# Fitting a nanobody to a nucleotide pyrophosphohydrolase

How can a binder grip a surface that is partly oily and partly acidic? At this site, aromatic rings lie near a cluster of carboxylates, and glycines leave stretches of helix backbone exposed. A binder must cover the nonpolar patches while replacing the hydrogen bonds that polar groups normally make with water.

The target is a nucleotide pyrophosphohydrolase, or possibly one domain of it, from unclassified Candidatus Saccharibacteria. All structures and effects here come from a predictive model, and real binding may differ.

Target sequence: MSDVTDLQKRAMLLRERYNEINDRNGYARWNGQDYTSGLVGDVGDLIKIVMAKENKRSGSDIDDKLRHELGDILWSLFVIAETYNINLEQAFYQTMQELEQRLAA

Starting nanobody: QVQLQESGGGLVQAGGSLKLSCTASGLTSSLKVMGWFRQIARKKREFVASIMLSIGYTNYLDSVKGRFIISRDDAKNTLYLQMNSLKPEDTAVYYCAARNRNPGTDAAEVYDYWGQGTQVTVSS

A model of the two together, with the target as the first chain:
Amino acid sequence: MSDVTDLQKRAMLLRERYNEINDRNGYARWNGQDYTSGLVGDVGDLIKIVMAKENKRSGSDIDDKLRHELGDILWSLFVIAETYNINLEQAFYQTMQELEQRLAA
Amino acid sequence: QVQLQESGGGLVQAGGSLKLSCTASGLTSSLKVMGWFRQIARKKREFVASIMLSIGYTNYLDSVKGRFIISRDDAKNTLYLQMNSLKPEDTAVYYCAARNRNPGTDAAEVYDYWGQGTQVTVSS
């Protein structure tokens, strides 16, 4: 099992713990729309962090915020991919191959 | 260090309406979600509604869907809960809450900041 596939499975373990919390409280489990909506919000926050970093605003926590935001985004991508039965590693390699072929003369 | 303050609670007859407000202050730029919970004495806080601040995506407790509307005014850092068609079982202390992350749940344990609560009483 590849390292990327291991990360995707680890992300699923956390999702299942959230599913258990929702079940115990009588709340609906989060679906793909819920996770995708969260991802869009995280990307919006990422651009704010990047703008702050590029404007050279001092702040000892900007790098920590960037690391945390990228981690949250990656987790969300794995959860969404698994929700729709997509192997994210294979999707990435296929996309790279297609783009590289377009650039070859 | 976010501080939340609710207002707008009160006494209302069944079938009536109330609008709750919650003003956020402090380090609010890190907030990702705000929401409303309610509590009857000696019971757990129950999720009512939430909104993802960046895109306005909302979630509701099933029993309040179609009756309650969560909204926000980003310029004023203020969260609202419009409560329509109120029933006696909606009687509770309503709490404003906020969190910094988008986990896979709206359970109370993932919310980082809480207000002091505002009483809503719906008479039969």

Numbering runs sequentially along each chain, without an antibody scheme. Mutations are always in the binder, and each variant is compared with the parent sequence, the best design up to that point.

At the start, the binder's CDR1 loop offers Lys32 to target Asp42, Asp45 and Glu69. CDR2 covers the helix around target Ser37, CDR3 reaches target Tyr18, Asn22 and Asp72, and framework residue Phe47 meets target Tyr27.

## Ile55 to Val

Ile55, in CDR2, rests against target Ser37 and Val40. Shortening it to valine leaves the model's likelihood of binding about the same. Val55 still reaches Val40, so the lost Ser37 contact seems to matter little. The parent sequence keeps isoleucine.

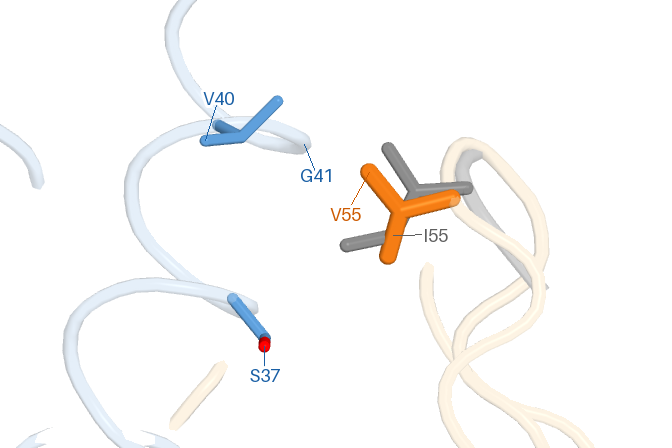
Ile55 to Val beside target Ser37, Val40 and Gly41, with the old side chain gray, the new one orange and target residues blue. Dashes in these pictures mark polar contacts in a single prediction; the text follows the consensus of the predictions, so the two can differ.

## Ala107 to Val

Ala107, in CDR3, only grazes target Ile21, Asn25 and Tyr27. With valine here, binding is predicted to be about as likely as before. The larger side chain fits against these residues, but binder Thr105 loses touch with Ile21, perhaps offsetting the gain. Alanine stays.

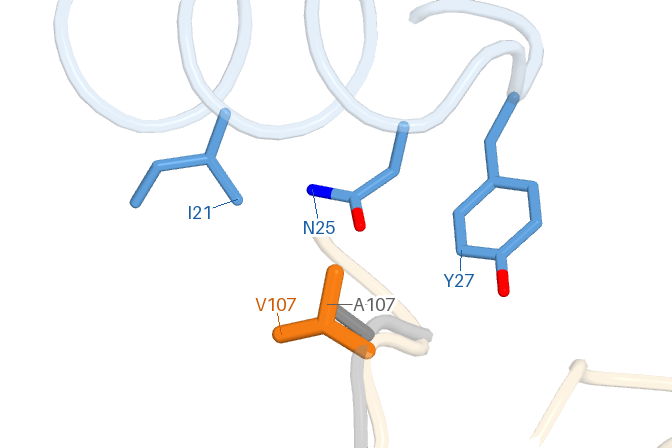
Ala107 to Val near target Ile21, Asn25 and Tyr27.

## Met52 to Ile, Ile55 to Arg, Tyr57 to Trp and Thr105 to Pro

In CDR2, Met52 covers target Trp30, Ser37 and Gly38, Ile55 meets Ser37 and Val40, and Tyr57 lies along Gln33, Asp34 and Ser37, hydrogen bonding to Asp34. Thr105, in CDR3, touches target Tyr18 and Ile21 and hydrogen bonds to Asn22.

By the model, this variant is far less likely to bind, and it cannot be placed reliably on the target. Proline removes a hydroxyl and tryptophan reshapes a broad contact, but no single mutation can be blamed.

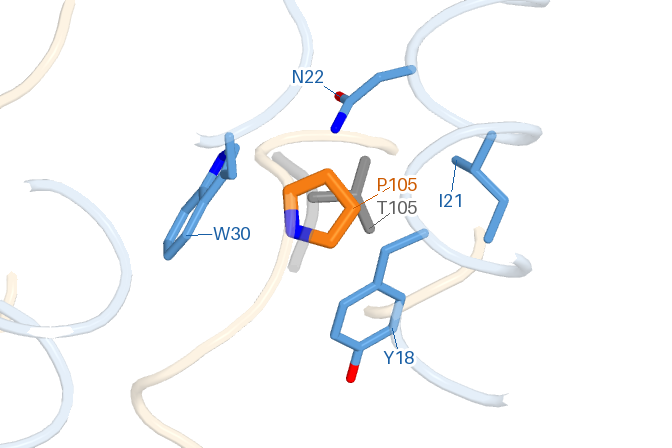
Thr105 to Pro with target Tyr18, Ile21, Asn22 and Trp30.

## Thr105 to His

Here only Thr105 changes, beside target Tyr18, Ile21 and Asn22. The predicted chance of binding falls sharply, and no dependable complex emerges. Histidine can form hydrogen bonds, but its ring may not fit where threonine's compact hydroxyl and methyl do.

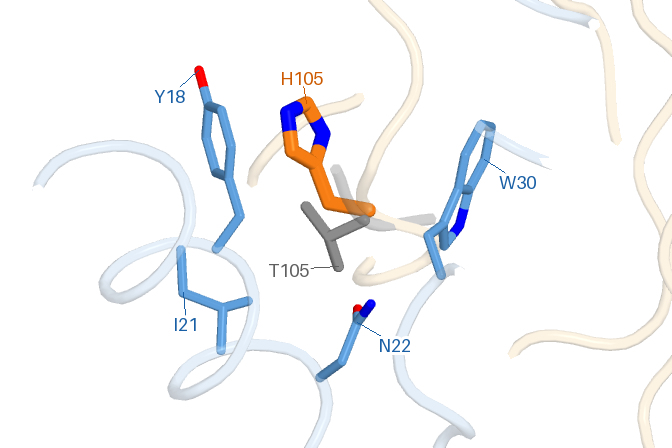
Thr105 to His with target Tyr18, Ile21, Asn22 and Trp30.

## Arg101 to Asn

Arg101, in CDR3, forms a salt bridge with target Asp72. The model finds the asparagine variant roughly as likely to bind. Asn101 has no lasting partner, and binder Asn102 loses its close fit against target Gly38. The bridge appears dispensable, perhaps because water solvates the separated charges well. Arginine is retained.

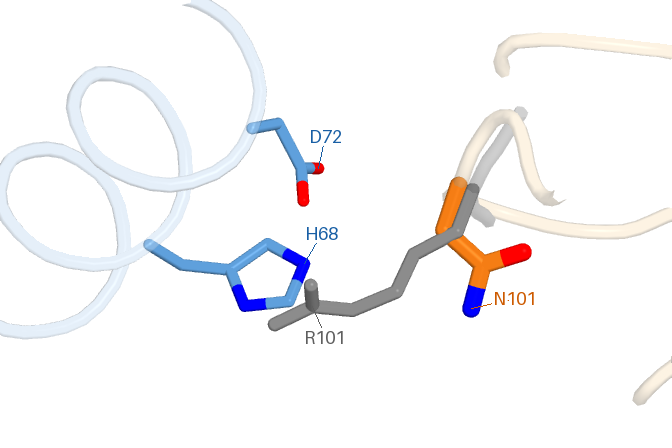
Arg101 to Asn near target His68 and Asp72.

## Gly104 to Met

Gly104, in CDR3, hydrogen bonds to target Asn22 through its backbone. Methionine makes binding much less likely, by the model, and leaves the binder's position uncertain. A long side chain may crowd the nearby target aromatics or disturb the loop's shape.

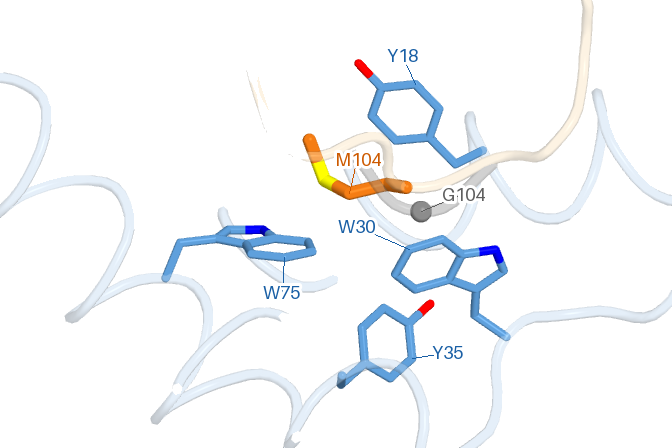
Gly104 to Met among target Tyr18, Trp30, Tyr35 and Trp75.

## Gly104 to Ala

The same glycine, with its backbone bond to target Asn22, now gains a methyl group. The predicted likelihood of binding hardly moves. Ala104 keeps that bond and touches target Tyr18, Trp30 and Tyr35, while binder Arg101 loses target Asp72 and binder Asn102 loses target Gly38. A methyl apparently fits at some cost to its neighbours, and glycine stays.

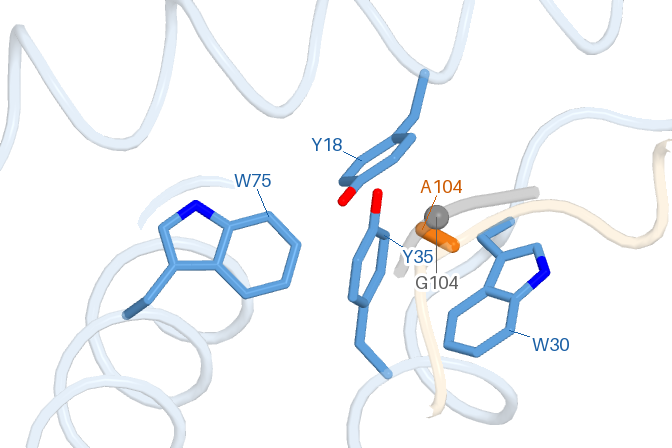
Gly104 to Ala among target Tyr18, Trp30, Tyr35 and Trp75.

## Thr105 to Asn

Asparagine replaces the threonine that touches target Tyr18 and Ile21 and bonds to Asn22. The model rates this variant far less likely to bind and offers no trustworthy arrangement. Since histidine fares similarly, polarity alone seems insufficient; threonine's branched shape and hydroxyl placement probably matter.

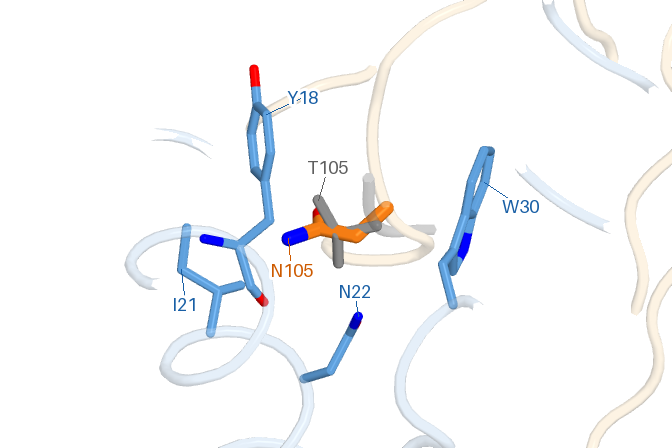
Thr105 to Asn, laid onto the earlier design's pose, with target Tyr18, Ile21, Asn22 and Trp30.

## Asn102 to Thr

Asn102, in CDR3, sits against target Gly38 and hydrogen bonds to its backbone and to Asp42. Threonine leaves binding about equally likely in the prediction. Yet Thr102 only brushes target Trp30, Gly38, Asp42 and Trp75, so asparagine's bonds do not appear essential. The parent sequence is unchanged.

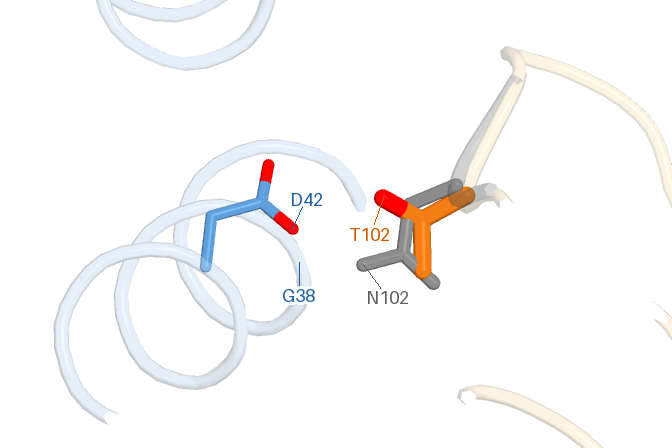
Asn102 to Thr beside target Gly38 and Asp42.

## Ile55 to Val, Tyr57 to Glu, Asn102 to Ser and Gly104 to Ser

The original residues meet target Ser37 and Val40 (Ile55), Gln33, Asp34 and Ser37 (Tyr57), Gly38 and Asp42 (Asn102), and Asn22 (Gly104). Together the mutations make binding far less likely, by the model, which settles on no convincing complex. Val55 is tolerated alone. Glutamate near target Asp34 could be repelled, although either serine may also contribute.

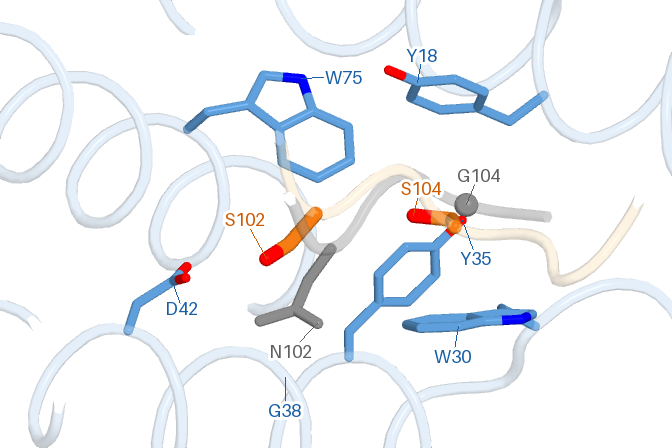
Gly104 to Ser and Asn102 to Ser with target Tyr18, Trp30, Tyr35, Gly38, Asp42 and Trp75.

## Pro103 to Phe, Thr105 to Met, Ala107 to Ile and Val110 to Gly

Within CDR3, Pro103 leans on target Tyr18, and Thr105 meets Tyr18, Ile21 and Asn22. Ala107 skims target Ile21, Asn25 and Tyr27, while Val110 has no consistent partner. The modelled chance of binding drops steeply, with no reliable placement. Losing Thr105 could suffice, given the single mutations there, so this says little about the other positions.

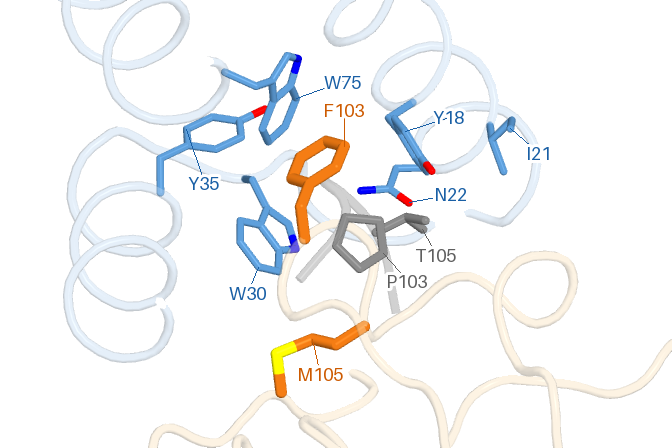
Pro103 to Phe and Thr105 to Met with target Tyr18, Ile21, Asn22, Trp30, Tyr35 and Trp75.

## Gly104 to Phe

An aromatic ring is added to the glycine whose backbone bonds to target Asn22. By the model, the variant is much less likely to bind.

Nevertheless, Phe104 keeps that bond and contacts target Tyr18, Trp30, Tyr35 and Trp75. Binder Pro103 shifts from target Tyr18 to Trp30, and binder Asp106 gains target Asn22 and Tyr27. These contacts do not explain the decline. With alanine tolerated and methionine unfavorable, bulk probably strains this loop, however good the ring's surroundings look.

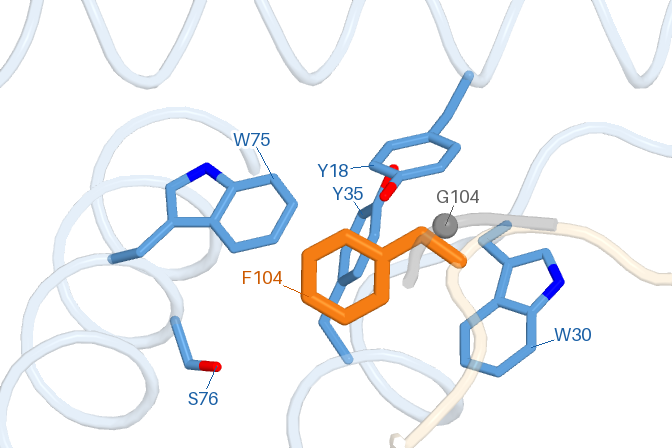
Gly104 to Phe among target Tyr18, Trp30, Tyr35 and Trp75.

## Asn59 to Arg

Asn59, in CDR2, makes only glancing contact with target Asp34. The arginine variant is more likely to bind, by the model, and becomes the parent sequence.

Arg59 forms a salt bridge with target Asp34, lies against Trp30 and hydrogen bonds to the Ala28 backbone. Its length and positive charge plausibly suit this mix of acid, ring and carbonyl. Binder Asp106 also gains hydrogen bonds to target Asn22 and Trp30, although binder Asn102 loses its bond to target Gly38 and binder Thr105 leaves target Ile21.

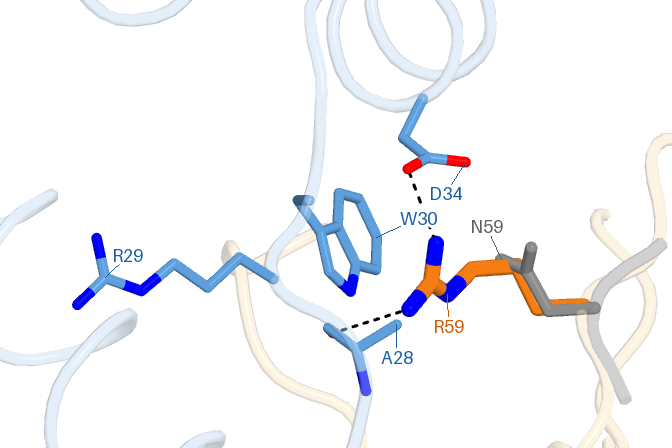
Asn59 to Arg with target Ala28, Arg29, Trp30 and Asp34.

## Tyr57 to His, Asn102 to His, Gly104 to Ala and Asp106 to Tyr

Tyr57 spans target Gln33, Asp34 and Ser37, and Asn102 meets target Gly38 and Asp42. Gly104 and Asp106 both bond through their backbones to target Asn22; Asp106 also touches Tyr27 and bonds to Trp30. The combination is predicted to be far less likely to bind.

His57 retains only target Ser37, and Tyr106 touches target Tyr27 and Trp30 without the hydrogen bonds. His102 meets target Gly41 and bonds to Asp42, while Ala104 again reaches the aromatics. Elsewhere, CDR2 gains contacts around target Gly41, but binder Lys32 loses target Asp42 and binder Met52 loses target Trp30. The lost polar interactions may outweigh the gains, though no mutation is isolated.

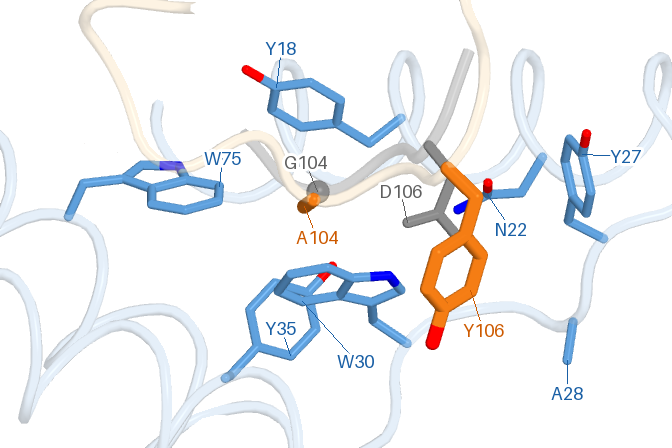
Gly104 to Ala and Asp106 to Tyr with target Tyr18, Asn22, Tyr27, Trp30 and Tyr35.

## Ile55 to Val, alongside Arg59

Ile55 still touches target Ser37 and Val40 in the current parent sequence. Valine again makes no clear difference to the predicted likelihood of binding. It keeps only Val40, and a new hydrogen bond between binder Lys44 and target Asn25 brings no evident benefit. Isoleucine remains.

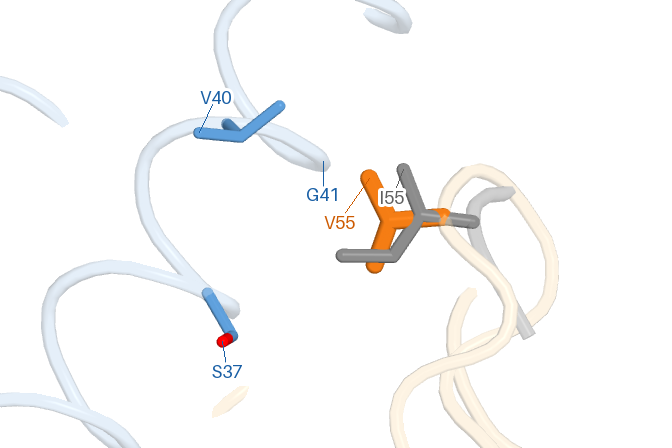
Ile55 to Val beside target Ser37, Val40 and Gly41.

## Ser54 to Thr, Asn100 to Gly, Asn102 to His and Val110 to Phe

Ser54, in CDR2, just reaches target Gly41, and Asn102 meets target Gly38 and Asp42. Asn100 and Val110 have no stable target contacts. The model judges this variant more likely to bind, and all four mutations enter the parent sequence.

Thr54 settles against target Gly41. His102 covers target Gly38 and Gly41, hydrogen bonding to the Gly38 backbone and Asp42. Phe110 reaches target Tyr18 and Ile21, while Gly100 stays out of contact. Better coverage of the exposed helix and the nonpolar patch may explain the gain, but the credit cannot be divided, and His102 also appears in an unfavorable combination above.

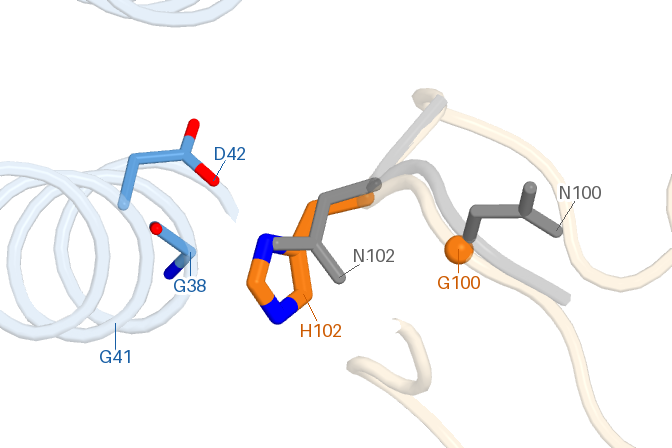
Asn102 to His and Asn100 to Gly with target Gly38, Gly41 and Asp42.

## Thr54 to Ser, Arg99 to Asp, Pro103 to Leu and Asp106 to Ser

Thr54 rests on target Gly41. In CDR3, Arg99 grazes target Trp30, Pro103 touches target Tyr18, and Asp106 engages target Asn22, Tyr27 and Trp30. Binding becomes much less likely, according to the model.

Leu103 preserves the Tyr18 contact, but both serines only skim their partners and Asp99 finds none. Losing Asp106's hydrogen bonds is a possible cause, as is placing a new negative charge near an acidic surface.

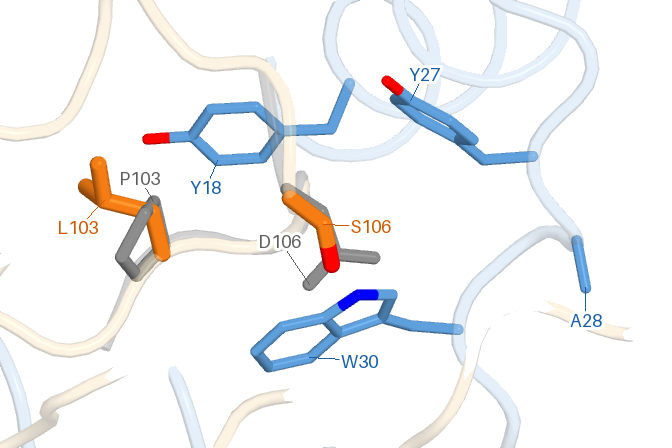
Asp106 to Ser and Pro103 to Leu with target Tyr18, Tyr27, Ala28 and Trp30.

## Pro103 to Ile

Pro103, against target Tyr18, now changes alone. Isoleucine makes the binder more likely to bind, by the model, and joins the parent sequence. Ile103 touches the same tyrosine while binder Phe110 loses it, so the contacts offer no obvious explanation. The branched side chain may fit the ring better, or removing proline may relax the backbone.

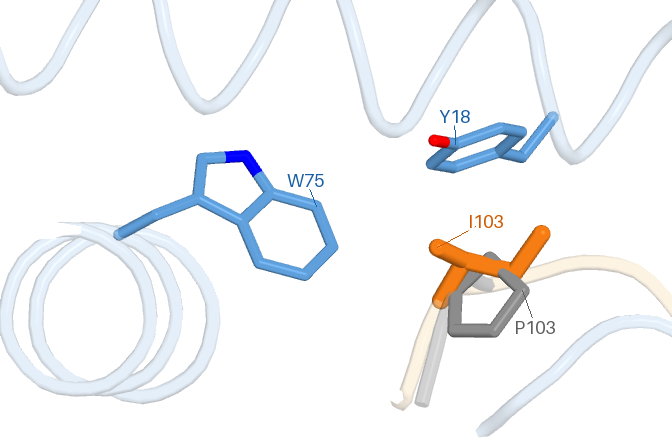
Pro103 to Ile near target Tyr18 and Trp75.

## Lys32 to Arg, Met52 to Phe, Tyr57 to Arg and Ile103 to Leu

Lys32 forms salt bridges with target Asp42, Asp45 and Glu69. Met52 covers target Trp30, Ser37 and Gly38, Tyr57 spans target Gln33, Asp34 and Ser37, and Ile103 touches target Tyr18. The model finds this variant less likely to bind, so it is not carried forward.

Phe52 and Leu103 keep their predecessors' partners, and Arg57 adds hydrogen bonds to target Asn31 and Gln33 and a salt bridge to Asp34. Arg32, however, bridges only Asp45 and approaches the positive target Lys48. That poorer charge match is a plausible cause, though it is not tested alone.

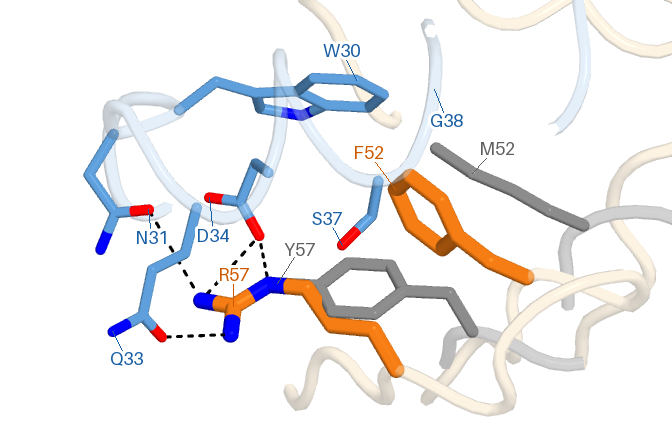
Tyr57 to Arg and Met52 to Phe with target Trp30, Asn31, Gln33, Asp34, Ser37 and Gly38.

## The resulting design

The best design carries Ser54 to Thr, Asn59 to Arg, Asn100 to Gly, Asn102 to His, Pro103 to Ile and Val110 to Phe. By the model, it is far more likely to bind than the starting nanobody, and its interface is predicted with confidence.

Final sequence: QVQLQESGGGLVQAGGSLKLSCTASGLTSSLKVMGWFRQIARKKREFVASIMLTIGYTRYLDSVKGRFIISRDDAKNTLYLQMNSLKPEDTAVYYCAARGRHIGTDAAEFYDYWGQGTQVTVSS

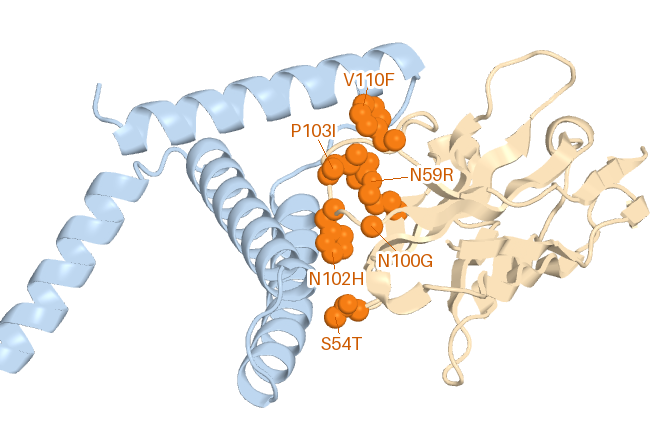
The final complex, with the target pale blue, the binder pale orange and side chains that differ from the start as orange spheres.

## What this target wants from a binder

The predictions favor well-placed positive charge. Binder Arg59 has direct support, reaching target Asp34, Trp30 and Ala28, and binder Lys32 appears to suit the cluster of target Asp42, Asp45 and Glu69. The salt bridge from binder Arg101 seems optional.

Across the target's Trp30 to Asp45 stretch, the preferred design uses Met52, Thr54, Tyr57 and His102, side chains that offer surface or hydrogen bonds, though none is shown individually to be necessary. Binder position 55 accepts isoleucine or valine. Near target Tyr18 and Ile21, the model favors hydrophobic Ile103, with Phe110 supported only as part of a group.

Around target Asn22, the predictions favor compact residues: glycine or alanine at binder position 104, threonine at 105 and, less certainly, aspartate at 106. They argue against bulk at 104, against replacing Thr105 even with another polar residue, and against assuming that extra contacts make a better design.